A methionine in a long surface loop stood out at the binding site of the target, an EthD domain-containing protein from Mycobacteriales. The loop ran between a helix and a strand, and the binder was a helical minibinder of 74 residues.

Target sequence: MPDNIVRAILIAHVQPKDNLEDEFNRWYDDIHIPQVVDRIAGVVSGKRYRYAEEQLVDASGAPPTRYLTMYEIETHDLADTVDRLGAALTDGTLDMSESLDTENQPPILHFYGSVSS

Starting binder sequence: SLGVTMEELNEMEAFLARKAKAAQRRIRELEREGPGSEPAQRENSELFQLLFAIQRLNKVINALKEMEREEEAQ

A model of the two together, with the target as the first chain:
Amino acid sequence: MPDNIVRAILIAHVQPKDNLEDEFNRWYDDIHIPQVVDRIAGVVSGKRYRYAEEQLVDASGAPPTRYLTMYEIETHDLADTVDRLGAALTDGTLDMSESLDTENQPPILHFYGSVSS
Amino acid sequence: SLGVTMEELNEMEAFLARKAKAAQRRIRELEREGPGSEPAQRENSELFQLLFAIQRLNKVINALKEMEREEEAQ
Repeated sequence: MPDNIVRAILIAHVQPKDNLEDEFNRWYDDIHIPQVVDRIAGVVSGKRYRYAEEQLVDASGAPPTRYLTMYEIETHDLADTVDRLGAALTDGTLDMSESLDTENQPPILHFYGSVSS
Repeated sequence: SLGVTMEELNEMEAFLARKAKAAQRRIRELEREGPGSEPAQRENSELFQLLFAIQRLNKVINALKEMEREEEAQ
């Protein structure tokens, strides 16, 4: 049974609306990550990153968003975890913020499974 | 009162949810052909606008349910 653990990550590219960056950062840190980790089975942690000024070269193409969150996932069923995350965005499990840009630079969510077992 | 029934609000939620699922399917097809393409980004924008609309609608529905419970408790 324990040998069926799937390790994965969710990369969430996210952007605040103009002039709402402080509200976005407070909500993300104080409410959103804690709720995702606490309420979505399989999500173990989340860490936030900002697109750095330091890049190896002038980056070929701007990043899609200024902010990125990496969530660590440990689950017996990744498809089920993906479905639970999708439902949580709409069913009241998560408190979403008006500060999140959903129109111009909307969230981009990609799951990556571990290549090693 | 709002001039709409709880049943009508739930039907609106179900309609929006169906549209969101359709957008998800279109994104999945577009991403197979080319991740991050401009058409996929447009569909992704539509998807998240639908998800936010559904979330806001559910906030209204839940608030109305709470008001009904408070009125019945008095």

All structures and binding changes here were computed, not measured. Each mutant carried one or two swaps in the working design, meaning the best binder up to that point.

## Mutant 1: S45Y+Q49N

The model said that S45Y+Q49N weakened the interface. Both swaps lay in binder helix 2, one adding an aromatic ring and the other shortening an amide side chain. Neither the start nor the mutant could be placed reliably on the target, so contacts offered no explanation.

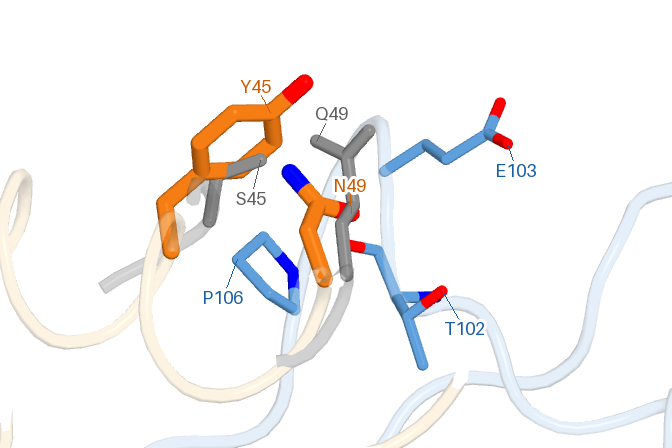
S45Y+Q49N near target T102, E103 and P106, with old side chains gray, new ones orange and target residues blue. Each close-up shows one of several predicted models, with close polar atoms joined by dashes; the description keeps to bonds found in a majority of the models.

## Mutant 2: Q41Y+N58I

For Q41Y+N58I, the prediction was looser binding. Two amides on helix 2 became more hydrophobic residues, but the binder's placement remained uncertain and neither swap could be blamed separately. The start remained the working design.

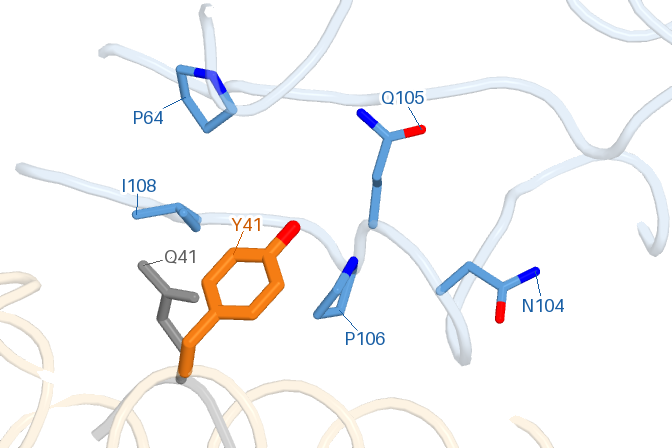
Q41Y with target P64, N104, Q105, P106 and I108.

## Mutant 3: F48W

F48W was predicted to make binding far stronger. The binder now had a well-defined position, with W48 of helix 2 lying against target L89, T102, P106, P107 and L109 and hydrogen bonding to the P107 backbone.

Tryptophan offers a broader ring system than phenylalanine, plus an NH donor. That combination probably suited a patch of leucines and prolines with an available backbone carbonyl. F48W was carried forward.

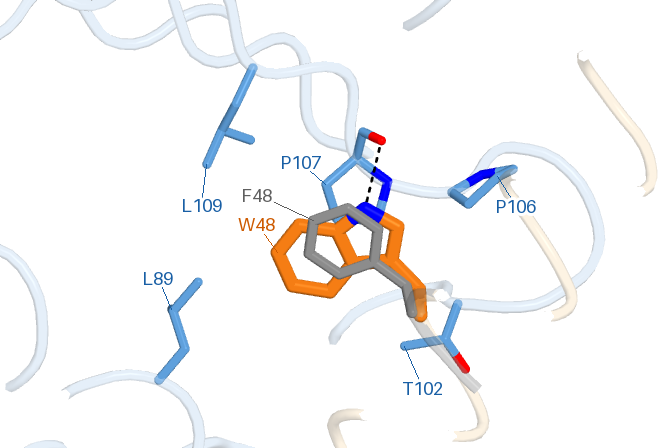
F48W with target L89, T102, P106, P107 and L109.

## Mutant 4: R56E

Upon R56E, the complex was expected to form less readily. On helix 2, R56 had made a hydrogen bond to the target's M96 backbone and a salt bridge with its E98. Glutamate held no lasting contact, plausibly because it could neither donate that bond nor pair with another acid. Binder F52, N58 and N62 also lost contacts.

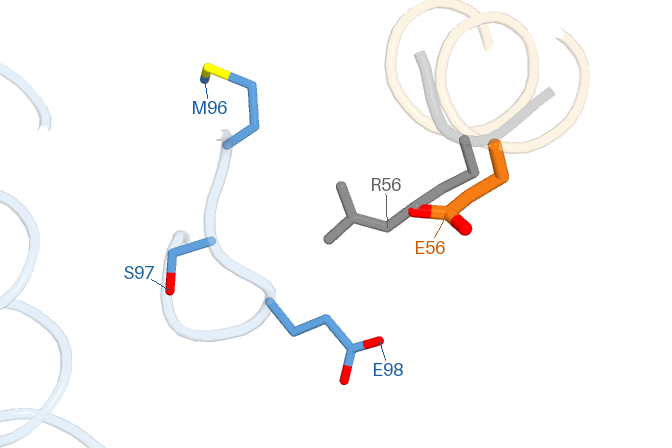
R56E with target M96, S97 and E98.

## Mutant 5: I54K

The computed effect of I54K was reduced target engagement. I54, on helix 2, had rested against target T90, and lysine kept that contact while adding a hydrogen bond. However, binder F52 left target S97, and binder Q55 lost its bond to the target's L94 backbone. The new bond apparently did not repay the losses nearby.

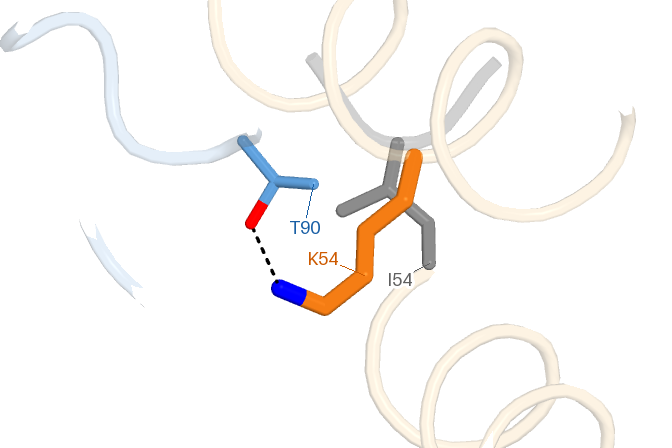
I54K beside target T90.

## Mutant 6: I54V+R56Y

With I54V+R56Y in place, the modelled binder fell far short of the working design. Valine still met target T90, but tyrosine replaced neither of arginine's links to target M96 and E98. Contacts from binder F52, Q55 and N58 to the target loop disappeared too. Losing arginine was a likely contributor, although the pairing left each swap's share unknown.

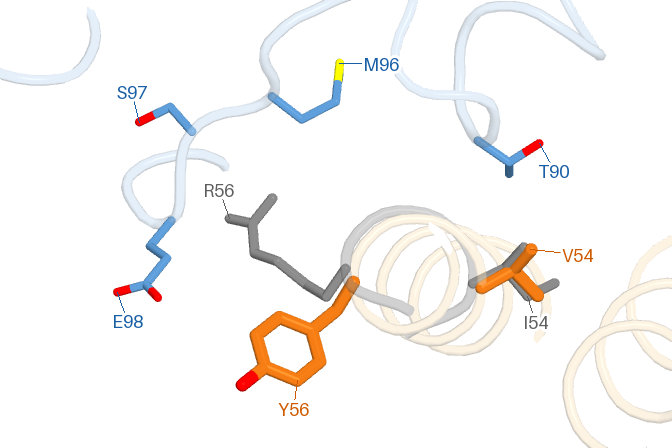
I54V+R56Y with target T90, M96, S97 and E98.

## Mutant 7: F52N

According to the model, F52N weakened the interface. The F52 ring on helix 2 had covered target M96, S97, L100 and T102, whereas the smaller, polar asparagine reached only T102.

The binder shifted, and its S45 lost hold of target T102 and E103. Gains elsewhere included salt bridges from binder R28 and K59 to target D83 and E98, respectively, but these seemed a poor substitute for a nonpolar side chain against the loop.

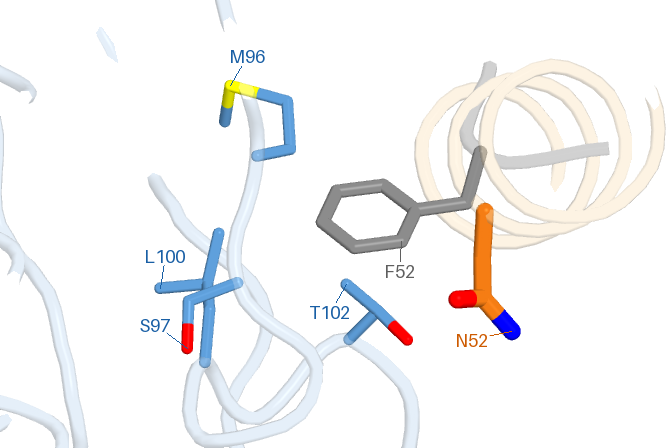
F52N with target M96, S97, L100 and T102.

## Mutant 8: Q49S

As for Q49S, the binder was predicted to hold the target more loosely. Q49 on helix 2 had lain against target T102 and E103, while serine only grazed T102. It was probably too small to fill the space.

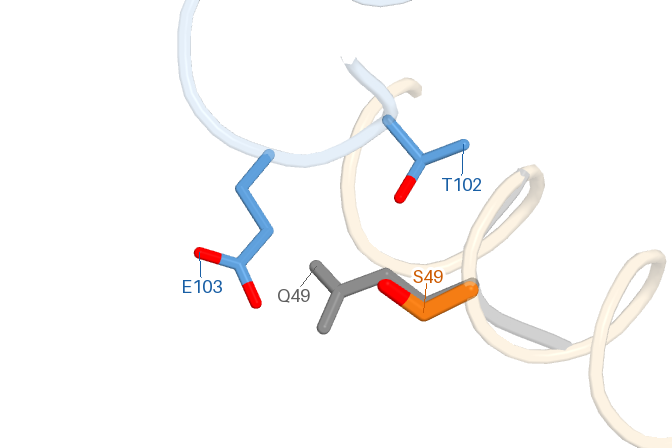
Q49S with target T102 and E103.

## Mutant 9: F52M+Q55R

On this prediction, F52M+Q55R made little difference to binding. Of the target residues that F52 had covered, methionine retained only T102. A turn along helix 2, arginine did what Q55 had done, touching target T90 and M96 and bonding to the L94 backbone.

Binder E31 gained a hydrogen bond to target H110, while binder S45 lost its bonds to the loop. The swaps might each have been neutral or might have offset one another, and the pair was not kept.

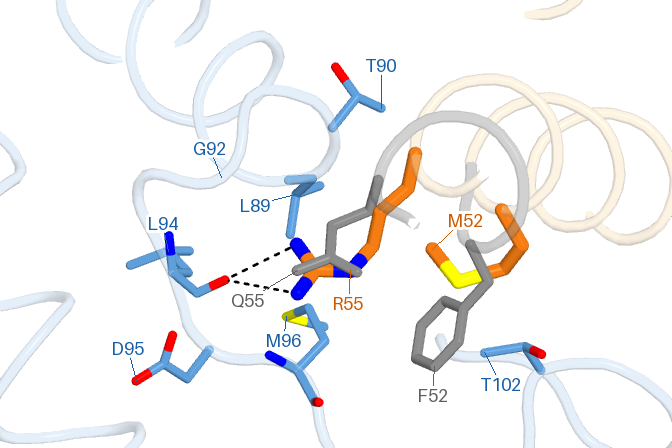
F52M+Q55R with target residues including T90, L94, M96 and T102.

## Mutant 10: N62Y

After N62Y, the complex was predicted to form less readily. N62, farther along helix 2, had hydrogen bonded to the backbone of target D91, and tyrosine found no stable contact. The short amide presumably placed a donor where the long aromatic side chain could not.

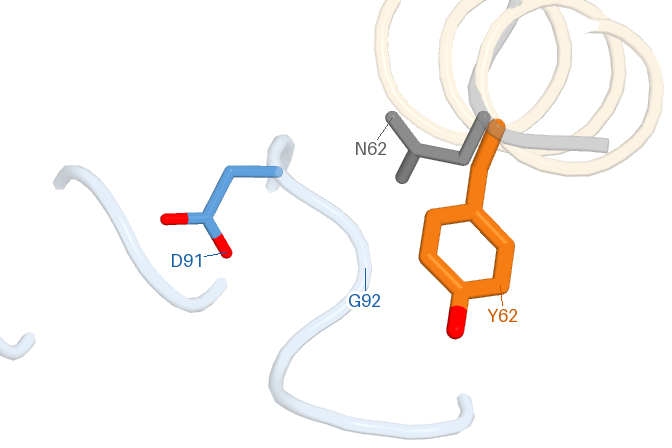
N62Y with target D91 and G92.

## Mutant 11: R56H

R56H reduced computed engagement relative to the working design. Histidine made a hydrogen bond to target E98, but arginine's salt bridge and its bond to the target's M96 backbone were gone. Binder S45, F52 and Q55 also lost contacts. Being shorter and mostly uncharged, histidine seemed able to do only part of the job.

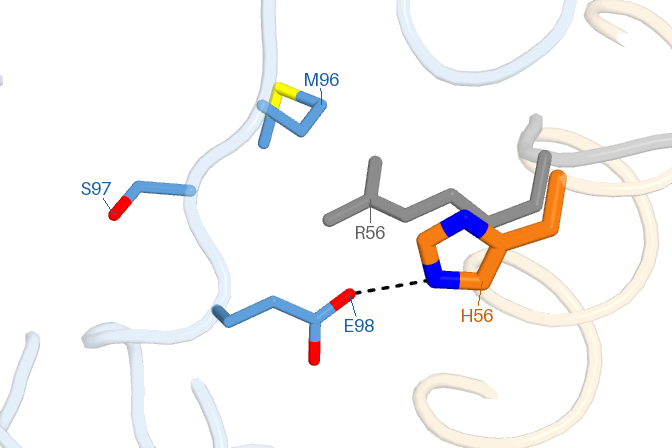
R56H with target M96, S97 and E98.

## Mutant 12: R56V

Carrying R56V, the binder appeared to underperform the working design in the prediction. Valine made no persistent contact, as might be expected of a short side chain with no charge or donor. Binder K59 gained a salt bridge with target D95, but binder F52 traded target L100 and T102 for E98, and binder Q55 lost its backbone bond. Once again, removing arginine seemed to unsettle its neighbours.

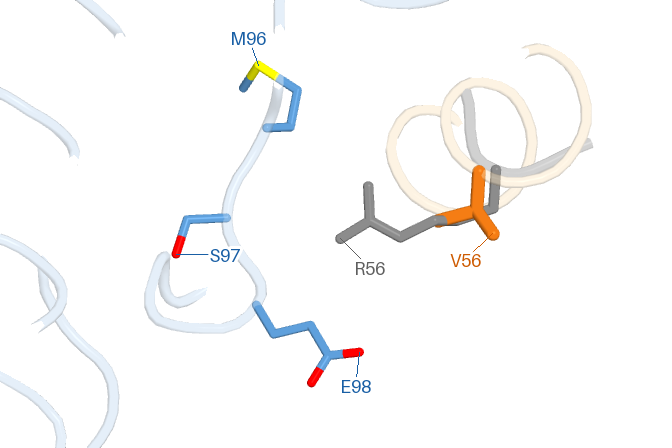
R56V with target M96, S97 and E98.

## Mutant 13: F52Q

The model indicated that F52Q weakened the interface. Glutamine touched and hydrogen bonded to target T102 but gave up M96, S97 and L100. Binder S45 and Q49 lost contacts, and binder R56 came near the like charge of target K17. As with asparagine, a polar amide appeared ill suited to this partly hydrophobic surface.

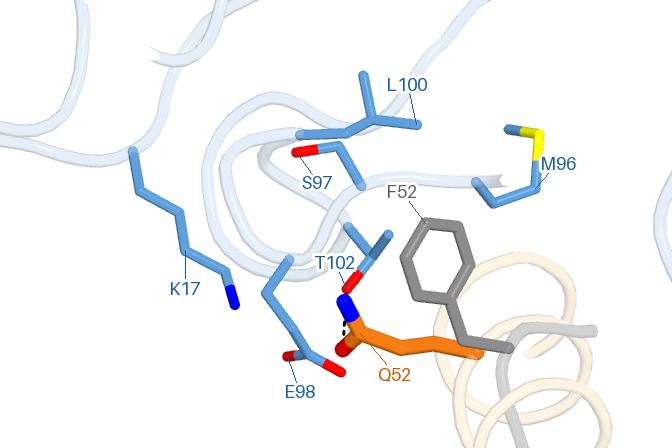
F52Q with target K17, M96, S97, E98, L100 and T102.

## Mutant 14: F52M+E68I

For F52M+E68I, the prediction was tighter binding. M52 settled against target M96 alone, in place of phenylalanine's wider coverage. Position 68, late in helix 2, had no steady contact before or after. On binder helix 1, A20 now met target T90 and Q24 met target G86, while binder N44, S45 and W48 each gave up some contact.

Methionine's flexibility may have let the binder reseat itself, or I68 may have acted indirectly, but neither swap was tested alone. Both joined F48W in the working design.

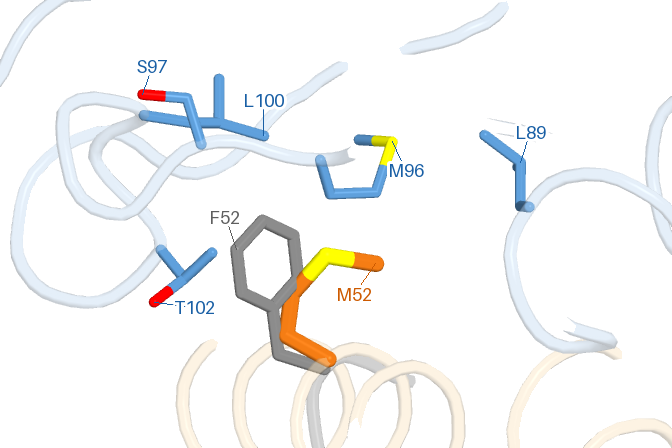
F52M with target L89, M96, S97, L100 and T102.

## Mutant 15: Q24F

Q24F was expected to make binding stronger. Q24 on helix 1 had touched target G86 and bonded to its backbone. Phenylalanine gave up that bond but lay across both G86 and T90 of the target helix. Glycine leaves a helix surface open, and covering it with a flat ring was probably worth more than the polar link. Q24F was carried forward.

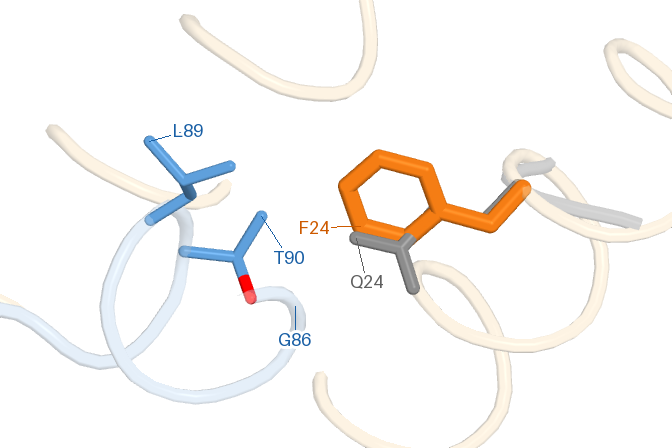
Q24F with target G86, L89 and T90.

## Mutant 16: S45A

Upon S45A, the modelled complex formed about as readily. Alanine on helix 2 kept serine's contact with target E103 but lost the hydrogen bond to its backbone. Binder Q49 gained a bond to the target's T102 backbone, which may have compensated. The working design retained serine.

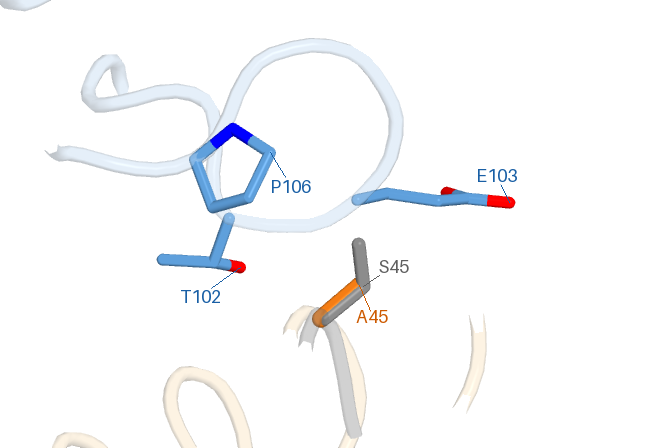
S45A with target T102, E103 and P106.

## Mutant 17: Q49T

With Q49T, predicted engagement was comparable to that of the working design. Glutamine had rested against target T102, and threonine hydrogen bonded to it instead, apparently an even trade. Serine had made no such bond, although it was tried in an earlier working design. Q49 was retained.

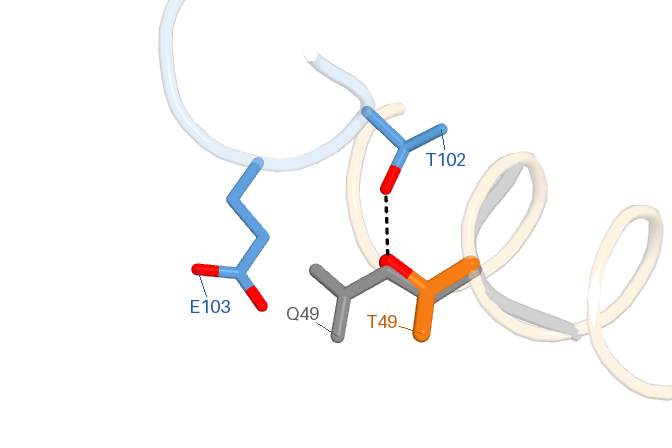
Q49T with target T102 and E103.

## The best design and the target's preferences

The best design was mutant 15, which carried Q24F+F48W+F52M+E68I and was predicted to bind far better than the start, with a confidently modelled interface.

Final binder sequence: SLGVTMEELNEMEAFLARKAKAAFRRIRELEREGPGSEPAQRENSELWQLLMAIQRLNKVINALKEMIREEEAQ

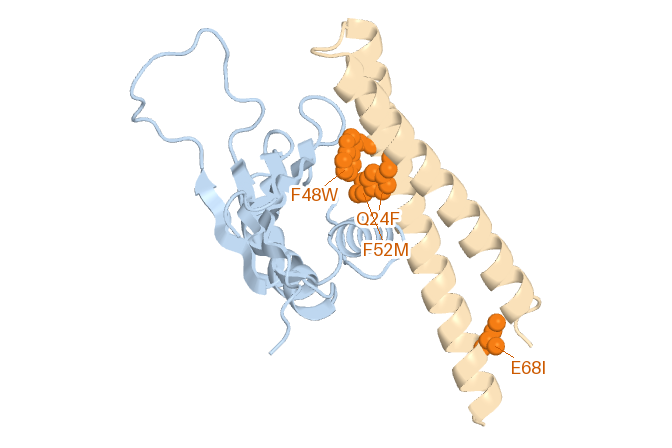
The whole final complex, with the target pale blue, the binder pale orange and side chains that differ from the start as orange spheres.

Above all, the predictions favored tryptophan at binder position 48, covering the target's P106, P107 and L109 while donating a backbone hydrogen bond. They also favored phenylalanine at 24 over target G86 and T90, and a nonpolar side chain at 52 against target M96. Methionine's advantage at 52 was seen only together with E68I.

Polar side chains held the target loop. Binder Q55, N58 and N62 bonded to the backbone of target L94, T90 and D91, respectively, and binder K59 paired with target D95. On the adjoining strand, target H110 bonded to binder E31. Arginine at 56 and isoleucine at 54 were preferred wherever tested, though neither showed a steady contact in the final complex. Binder position 45 tolerated alanine, and 49 tolerated threonine.

The predictions argued against polar amides at 52, serine at 49, lysine at 54, tyrosine at 62 and every replacement tried for R56. A new hydrogen bond or salt bridge was no guarantee of better predicted binding when neighbouring contacts were lost along the way.